Engineer: The target is a MoaD family protein from a Candidatus Helarchaeota archaeon: MSKVKFLFFSSLQDLTQSNTIEININGTVKDALDLIFELYGDPLKNRVFDQNSGKIKRYIIVAVNRKDIRHLNGLDTNLNEGDEISLLPAAAGG

The starting binder is a nanobody: QVQLVESGGGLVQAGGSLRLSCAASGFKISNNVMRWYRQAPGKEREWVAAILKRSVDTYYADSVKGRFTISRDNAKNTVYLQMNSLKPEDTAVYYCNVEIRISPHDEYDYWGQGTQVTVSA

Computed backbone of the complex, before any changes:
């Protein structure tokens, strides 16, 4: 198990009532996202994830240590102890 | 049939404590993530706390950390919210919630009727 921190930004904080949380997880970004979707329920999941395509919605940026996961291994990006995962809405120009 | 019934709300002075209960029927709370939400007058319903399935891992909204504790009693199929050091801004209707997956594509969202907590200055 690795201790990983989520950072929530902008309107996502309304759904989590938290700026950050720490979780213990083994695995990838997908595993960590699944855990927070269980914690916060469909309001967060539906805002972040497109169930039909199986992808993160294009208006949402997911970053590990300030690097967008699209430039890493996407949802399969491995997580390590102390990693920080950021969830933030992209600018409306998307 | 799935049912959630909250109780334990009431009027309390600031600094006081209350313990809310959520009695569940029609499913086992140990198999599901259980959550508390609250809604103050004129505000949207906000997430307060959650407890993971088959676990004692708990998570809290920033505004209640250190004051509120979510727990469960699997034998009584009941979830609790211990609320200490209450503040007037904790005044709200408190709701118990569960999302239950029936099939790979079907998930149902269940809510109790709520219990009123009023914290006076």

Where do they meet?

Analyst: All structures and outcomes here are computed, not measured. Numbering runs sequentially along each chain. The site covers the target's helical Leu35, Glu38, Leu39 and Tyr40, the following Gly41 and Asp42, a strand bearing Ile23, and the loop from Gln17 to Asn19. The binder's CDR1 and CDR2 meet the helix, CDR3 lies near Asp42, and the framework reaches Tyr40 and the Gln17 loop. Each design is compared with the incumbent, the best so far.

Engineer: Does the binder's Tyr59Ile/Glu99Arg variant retain less affinity than the starting design?

Analyst: Yes, far less is predicted, with no reliable binding mode. Tyr59 in CDR2 rests against the target's Ile23 and Leu39, while Glu99 in CDR3 touches the target's Gly41 and hydrogen-bonds to its Asp42 backbone. Arginine removes a charge conflict with Asp42, but lost packing or a lost hydrogen bond may outweigh that.

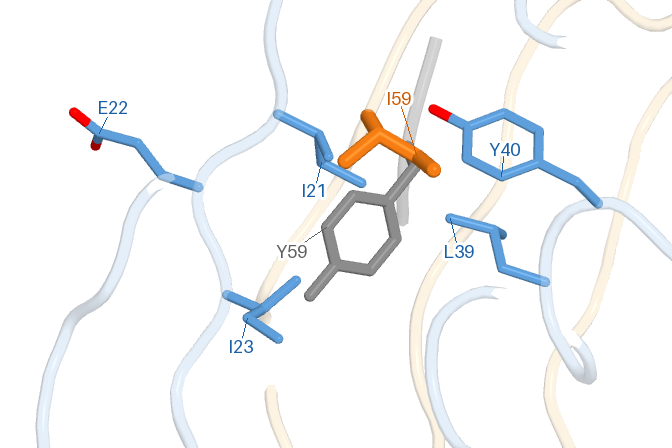
Tyr59Ile near the target's Ile23, Leu39 and Tyr40, with the old side chain gray, the new one orange and target residues blue. In every panel, a dashed line is a polar contact in that particular model; the description keeps to bonds found in a majority of the models.

Engineer: How does Arg35Leu/Glu107Lys compare with the incumbent?

Analyst: It falls far short in predicted affinity, and its placement is uncertain. Arg35 in CDR1 hydrogen-bonds to the backbone of the target's Glu38 and Leu39, which a leucine side chain cannot do. Glu107 in CDR3 sits near the target's Asp42, so lysine looks electrostatically suitable. I suspect the loss of Arg35, though the mutations come together.

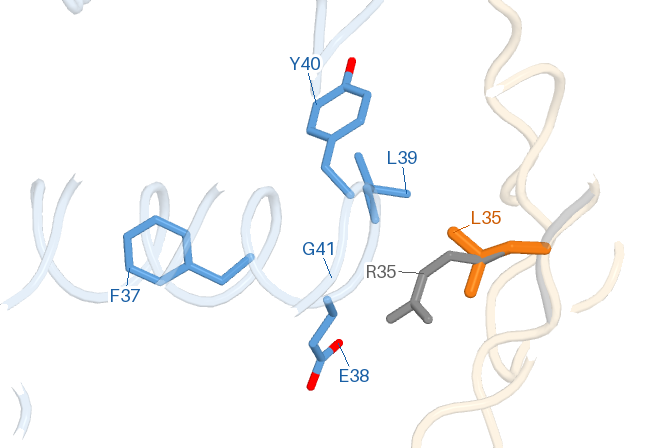
Arg35Leu, overlaid on the earlier pose, beside target residues Phe37 to Gly41.

Engineer: Does Val33His represent an improvement in binding?

Analyst: No, a large predicted regression. Val33 in CDR1 nestles against the target's Glu38, and with histidine no dependable complex emerges. The ring may be too bulky for that space.

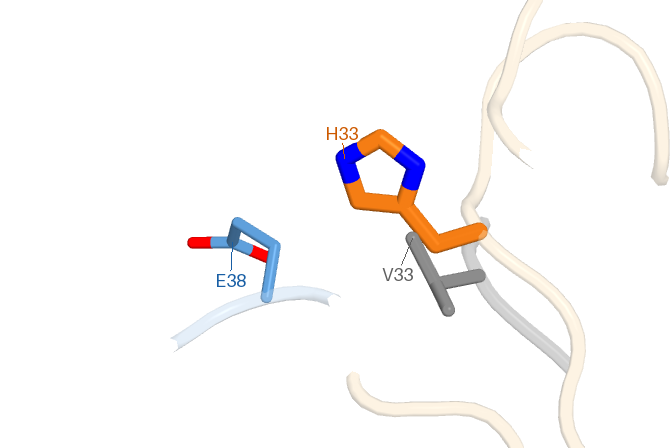
Val33His beside the target's Glu38.

Engineer: Predict the direction in which Arg35Thr/Arg101Gln shifts affinity.

Analyst: Downward; predicted affinity drops steeply, and the pose is unresolved. Glutamine removes the repulsion between CDR3's Arg101 and the target's Lys45. Threonine at 35, however, is probably too short to reach the backbone that arginine bonds to.

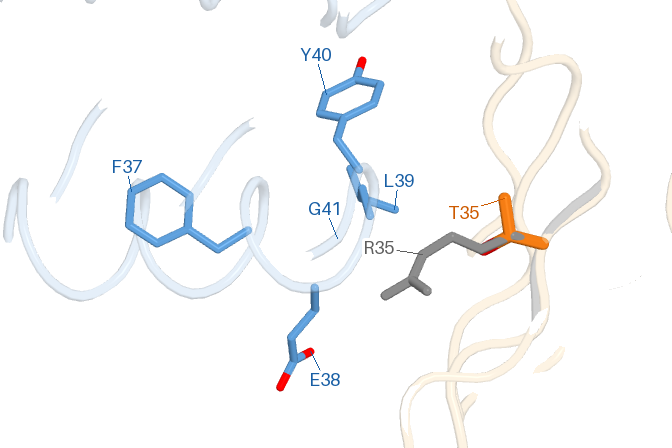
Arg35Thr, overlaid on the earlier pose, near the target's Glu38 and Leu39.

Engineer: Is Arg35Asn/Leu52Met/Tyr59Ala/Glu99His an improvement or a regression?

Analyst: A severe regression in modelled binding, without a credible pose. It changes the backbone-bonding residues at 35 and 99, removes the Tyr59 ring, and alters CDR2's Leu52, which lies against the target's Leu35 and Leu39. Both polar and hydrophobic contacts are at stake, so no single cause stands out.

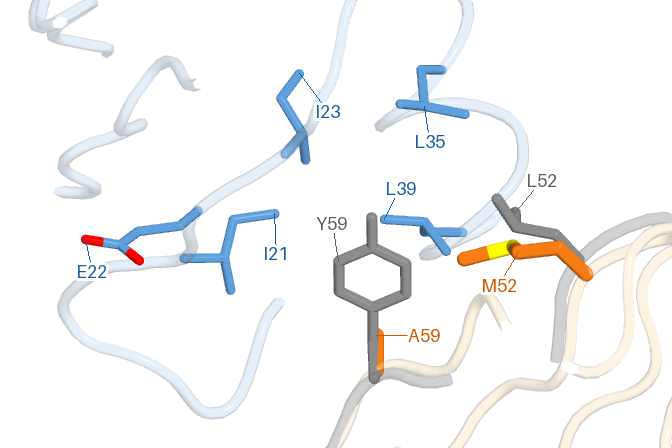
Leu52Met and Tyr59Ala, overlaid on the earlier pose, near the target's Ile23, Leu35 and Leu39.

Engineer: Does Ala50Met/Lys53Glu retain less affinity than the incumbent?

Analyst: Yes, much less is expected, and no trustworthy pose remains. In CDR2, Ala50 touches the target's Leu39 and Lys53 forms a salt bridge with its Glu38. Methionine could crowd the first contact, while glutamate would turn the second into repulsion.

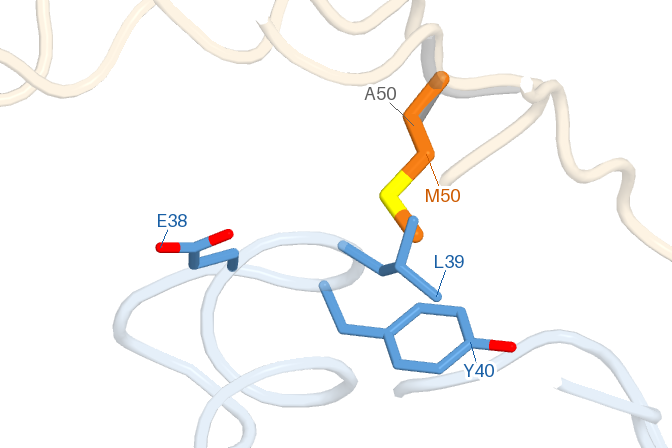
Ala50Met, overlaid on the earlier pose, beside the target's Glu38, Leu39 and Tyr40.

Engineer: How does Arg35Asn/Tyr59His compare?

Analyst: It falls well short, with far weaker predicted binding and no settled orientation. Asparagine can donate hydrogen bonds but lacks arginine's reach and charge. Histidine keeps a ring at 59, though a smaller, more polar one that may suit the target's Ile23 and Leu39 poorly.

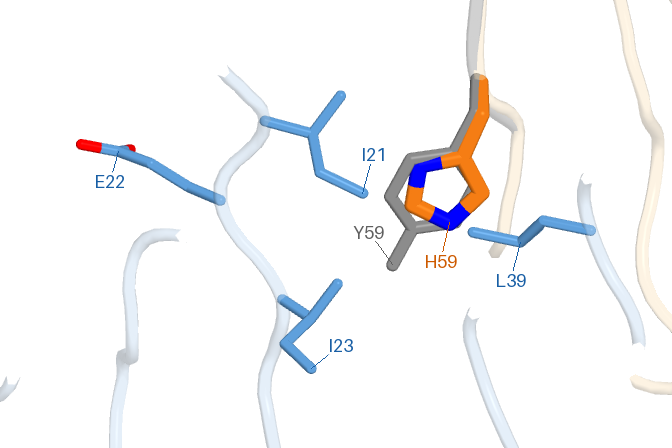
Tyr59His, overlaid on the earlier pose, near the target's Ile21, Ile23 and Leu39.

Engineer: Does Val33Ala improve binding?

Analyst: No, a predicted regression, though milder than with histidine. Alanine still touches the target's Glu38, and the binder's Leu52 now does too, but Lys53 loses its salt bridge to that glutamate. Valine's branched side chain may help hold Glu38 where the lysine can reach it.

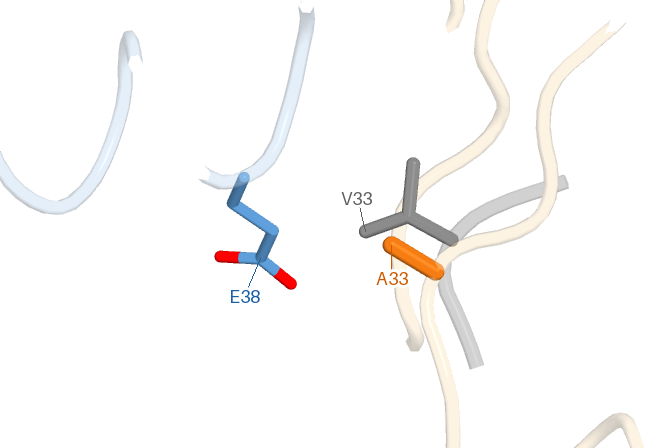
Val33Ala next to the target's Glu38.

Engineer: Which way does Ala50Arg shift affinity?

Analyst: Sharply downward, by prediction, leaving no convincing complex. This mutation alone puts a long, charged side chain where a methyl group meets the target's hydrophobic Leu39. Limited room would explain this result and also fit the methionine design.

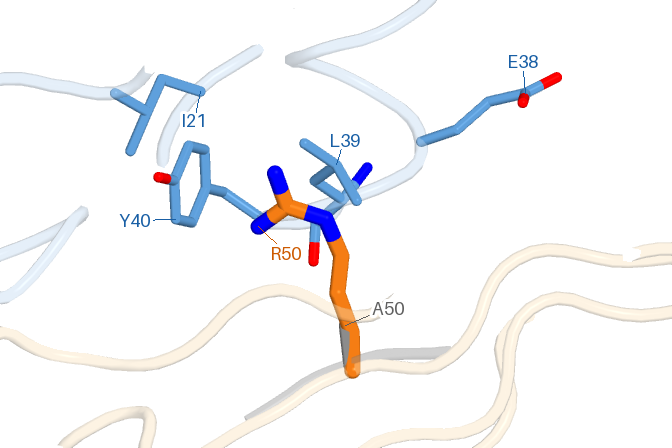
Ala50Arg, overlaid on the earlier pose, near the target's Ile21, Glu38, Leu39 and Tyr40.

Engineer: Is Val56Pro/Asp106Pro an improvement or a regression?

Analyst: An improvement in predicted binding, so it becomes the incumbent. Neither position, 56 in CDR2 or 106 in CDR3, makes a lasting contact with the target before or after, so direct contacts do not explain it. Proline restricts the backbone and might steady the loops.

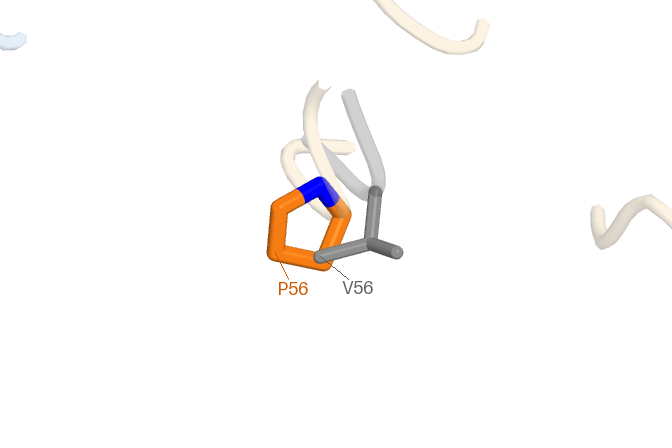
Val56Pro, with no target residue close enough to draw.

Engineer: With both prolines in place, does Arg35Tyr/Leu52Asp/Lys53Arg/Tyr59Ala retain less affinity?

Analyst: Yes, it is predicted to retain far less, and its docking is uncertain. Arginine keeps the charge at 53, but aspartate puts an acid against the target's Leu35 and Leu39. Tyrosine is unlikely to reproduce Arg35's backbone bonds, and alanine drops the Tyr59 ring, which in this incumbent also reaches the target's Ile21. Any of these could contribute.

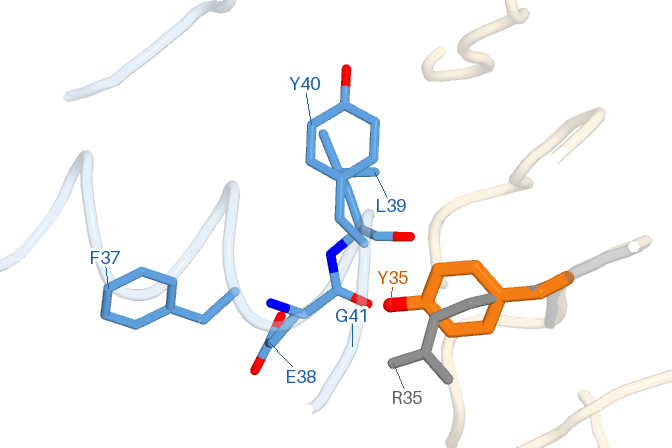
Arg35Tyr, overlaid on the earlier pose, beside target residues Phe37 to Gly41.

Engineer: How does Lys53Tyr/Asp57His compare with the incumbent?

Analyst: It falls far short in computed affinity, with no reliable arrangement. Tyrosine cannot replace Lys53's salt bridge to the target's Glu38. Asp57 in CDR2 has no persistent target contact, which makes position 53 the likelier cause, although an indirect effect from 57 is possible.

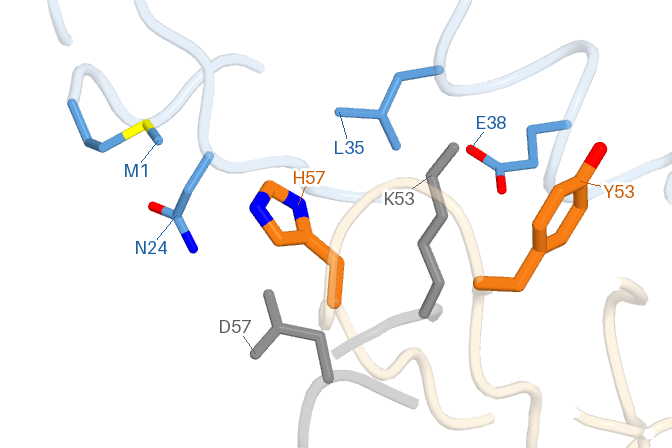
Lys53Tyr and Asp57His with the target's Met1, Asn24, Leu35 and Glu38.

Engineer: Does Glu107Lys alone improve binding?

Analyst: Yes, a predicted improvement, and it joins the prolines in the incumbent. In the proline design, Glu107 has no consistent target contact. Lysine forms a salt bridge with the target's Asp42, which apparently outweighs its proximity to the target's Lys45. This also points to Arg35Leu as the problem in the earlier pair, though the background differs.

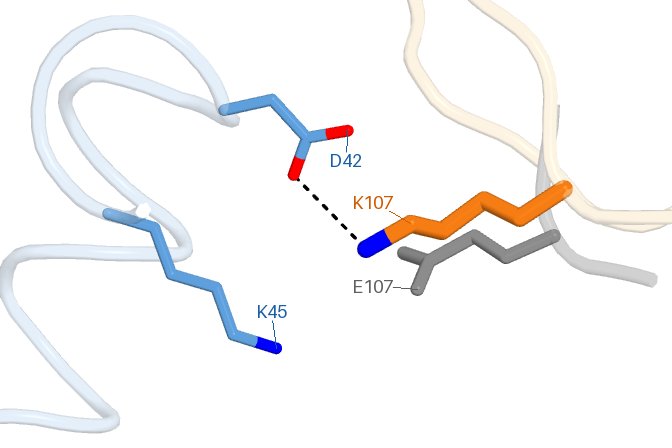
Glu107Lys with the target's Asp42 and Lys45.

Engineer: Predict how Lys28Thr/Val33Thr/His105Glu/Asp109Ala shifts affinity.

Analyst: Upward; predicted affinity rises, and all four mutations carry forward. Threonine at 33 keeps valine's branched shape and its contact with the target's Glu38, while adding a hydrogen bond to it. The binder's Leu52 and Lys53 now press against Glu38 too. Alanine removes the repulsion between CDR3's Asp109 and the target's Asp42. Positions 28 in CDR1 and 105 in CDR3 stay off the interface. The changes at 33 and 109 are plausible contributors, but neither is isolated.

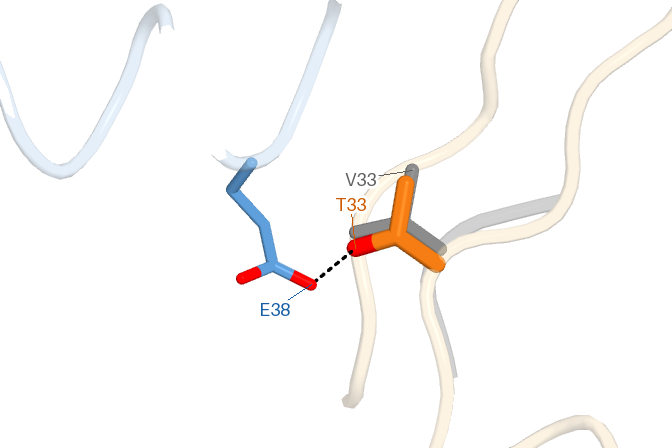
Val33Thr alongside the target's Glu38.

Engineer: Is Arg35Asp/Lys53Arg/Tyr59Asp/Glu99Gln an improvement or a regression?

Analyst: A large regression in expected binding, with no well-defined complex. Aspartate at 35 cannot donate arginine's hydrogen bonds, and at 59 it brings charge to the target's hydrophobic Ile21, Ile23 and Leu39. The changes at 53 and 99 are gentler, but their effects cannot be separated out.

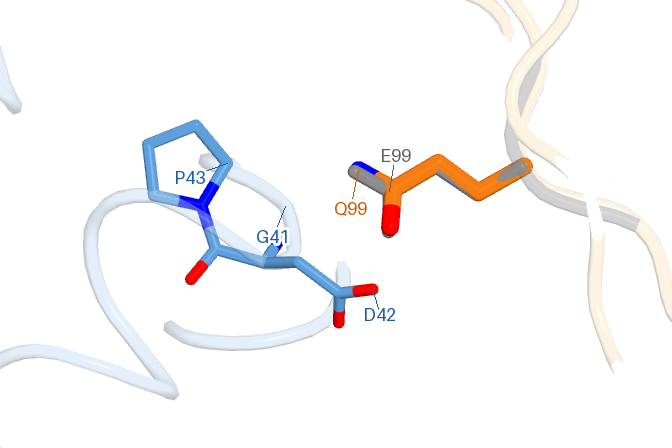
Glu99Gln, overlaid on the earlier pose, near the target's Gly41, Asp42 and Pro43.

Engineer: Does Ile100Val/Ser103Pro/Pro104Gly/Tyr108Arg retain less affinity than the incumbent?

Analyst: Yes, less is predicted. None of these CDR3 positions holds a contact with the target before or after. Yet the binder's Lys107 loses its salt bridge to Asp42 and its Trp47 no longer rests on Gln17, while Arg35 gains a contact with the target's Gly41. A reshaped loop may be shifting the interface.

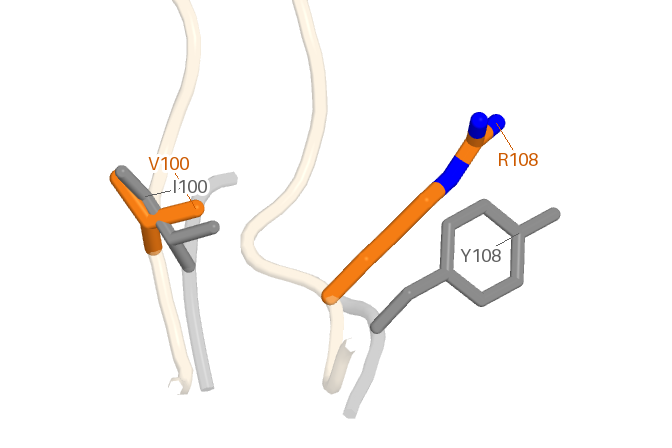
Ile100Val and Tyr108Arg, with no target residue near enough to draw.

Engineer: Which design is best overall?

Analyst: The one carrying Lys28Thr/Val33Thr/Val56Pro/His105Glu/Asp106Pro/Glu107Lys/Asp109Ala. It is predicted to bind far better than the start, with a confidently modelled interface: QVQLVESGGGLVQAGGSLRLSCAASGFTISNNTMRWYRQAPGKEREWVAAILKRSPDTYYADSVKGRFTISRDNAKNTVYLQMNSLKPEDTAVYYCNVEIRISPEPKYAYWGQGTQVTVSA

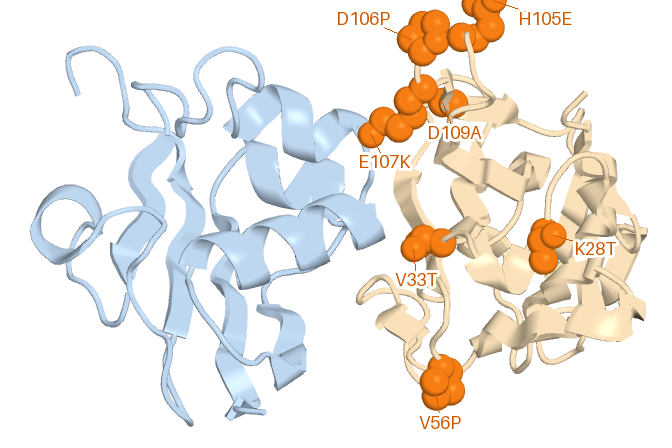
The whole final complex, with the target pale blue, the binder pale orange and side chains that differ from the start as orange spheres.

Engineer: What does this target want from a binder?

Analyst: The predictions favor a long hydrogen-bond donor, Arg35, against the backbone of the target's Glu38 and Leu39. Every design replacing it fares far worse, though always with other mutations. Around Glu38, they favor a compact, branched residue at binder position 33, threonine in the best design, and a positive partner in Lys53. The target's hydrophobic patch of Ile21, Ile23, Leu35 and Leu39 suits the binder's small Ala50, aliphatic Leu52 and aromatic Tyr59.

Near the target's Asp42, they favor lysine at 107 and possibly a neutral residue at 109, with Glu99 keeping its backbone bond despite the matching charge. The binder's Tyr37, Glu46, Trp47, Ala61 and Asp62 complete the interface at the target's Leu39, Tyr40 and Gln17 loop, but their tolerance of mutation is untested.

The predictions argue against bulk at 33 or 50, trimming 33 to alanine, and probably acids facing Glu38 or the hydrophobic patch. Loop positions away from the target also need care: the prolines at 56 and 106 together improve modelled binding, while the rearrangement within CDR3 weakens it.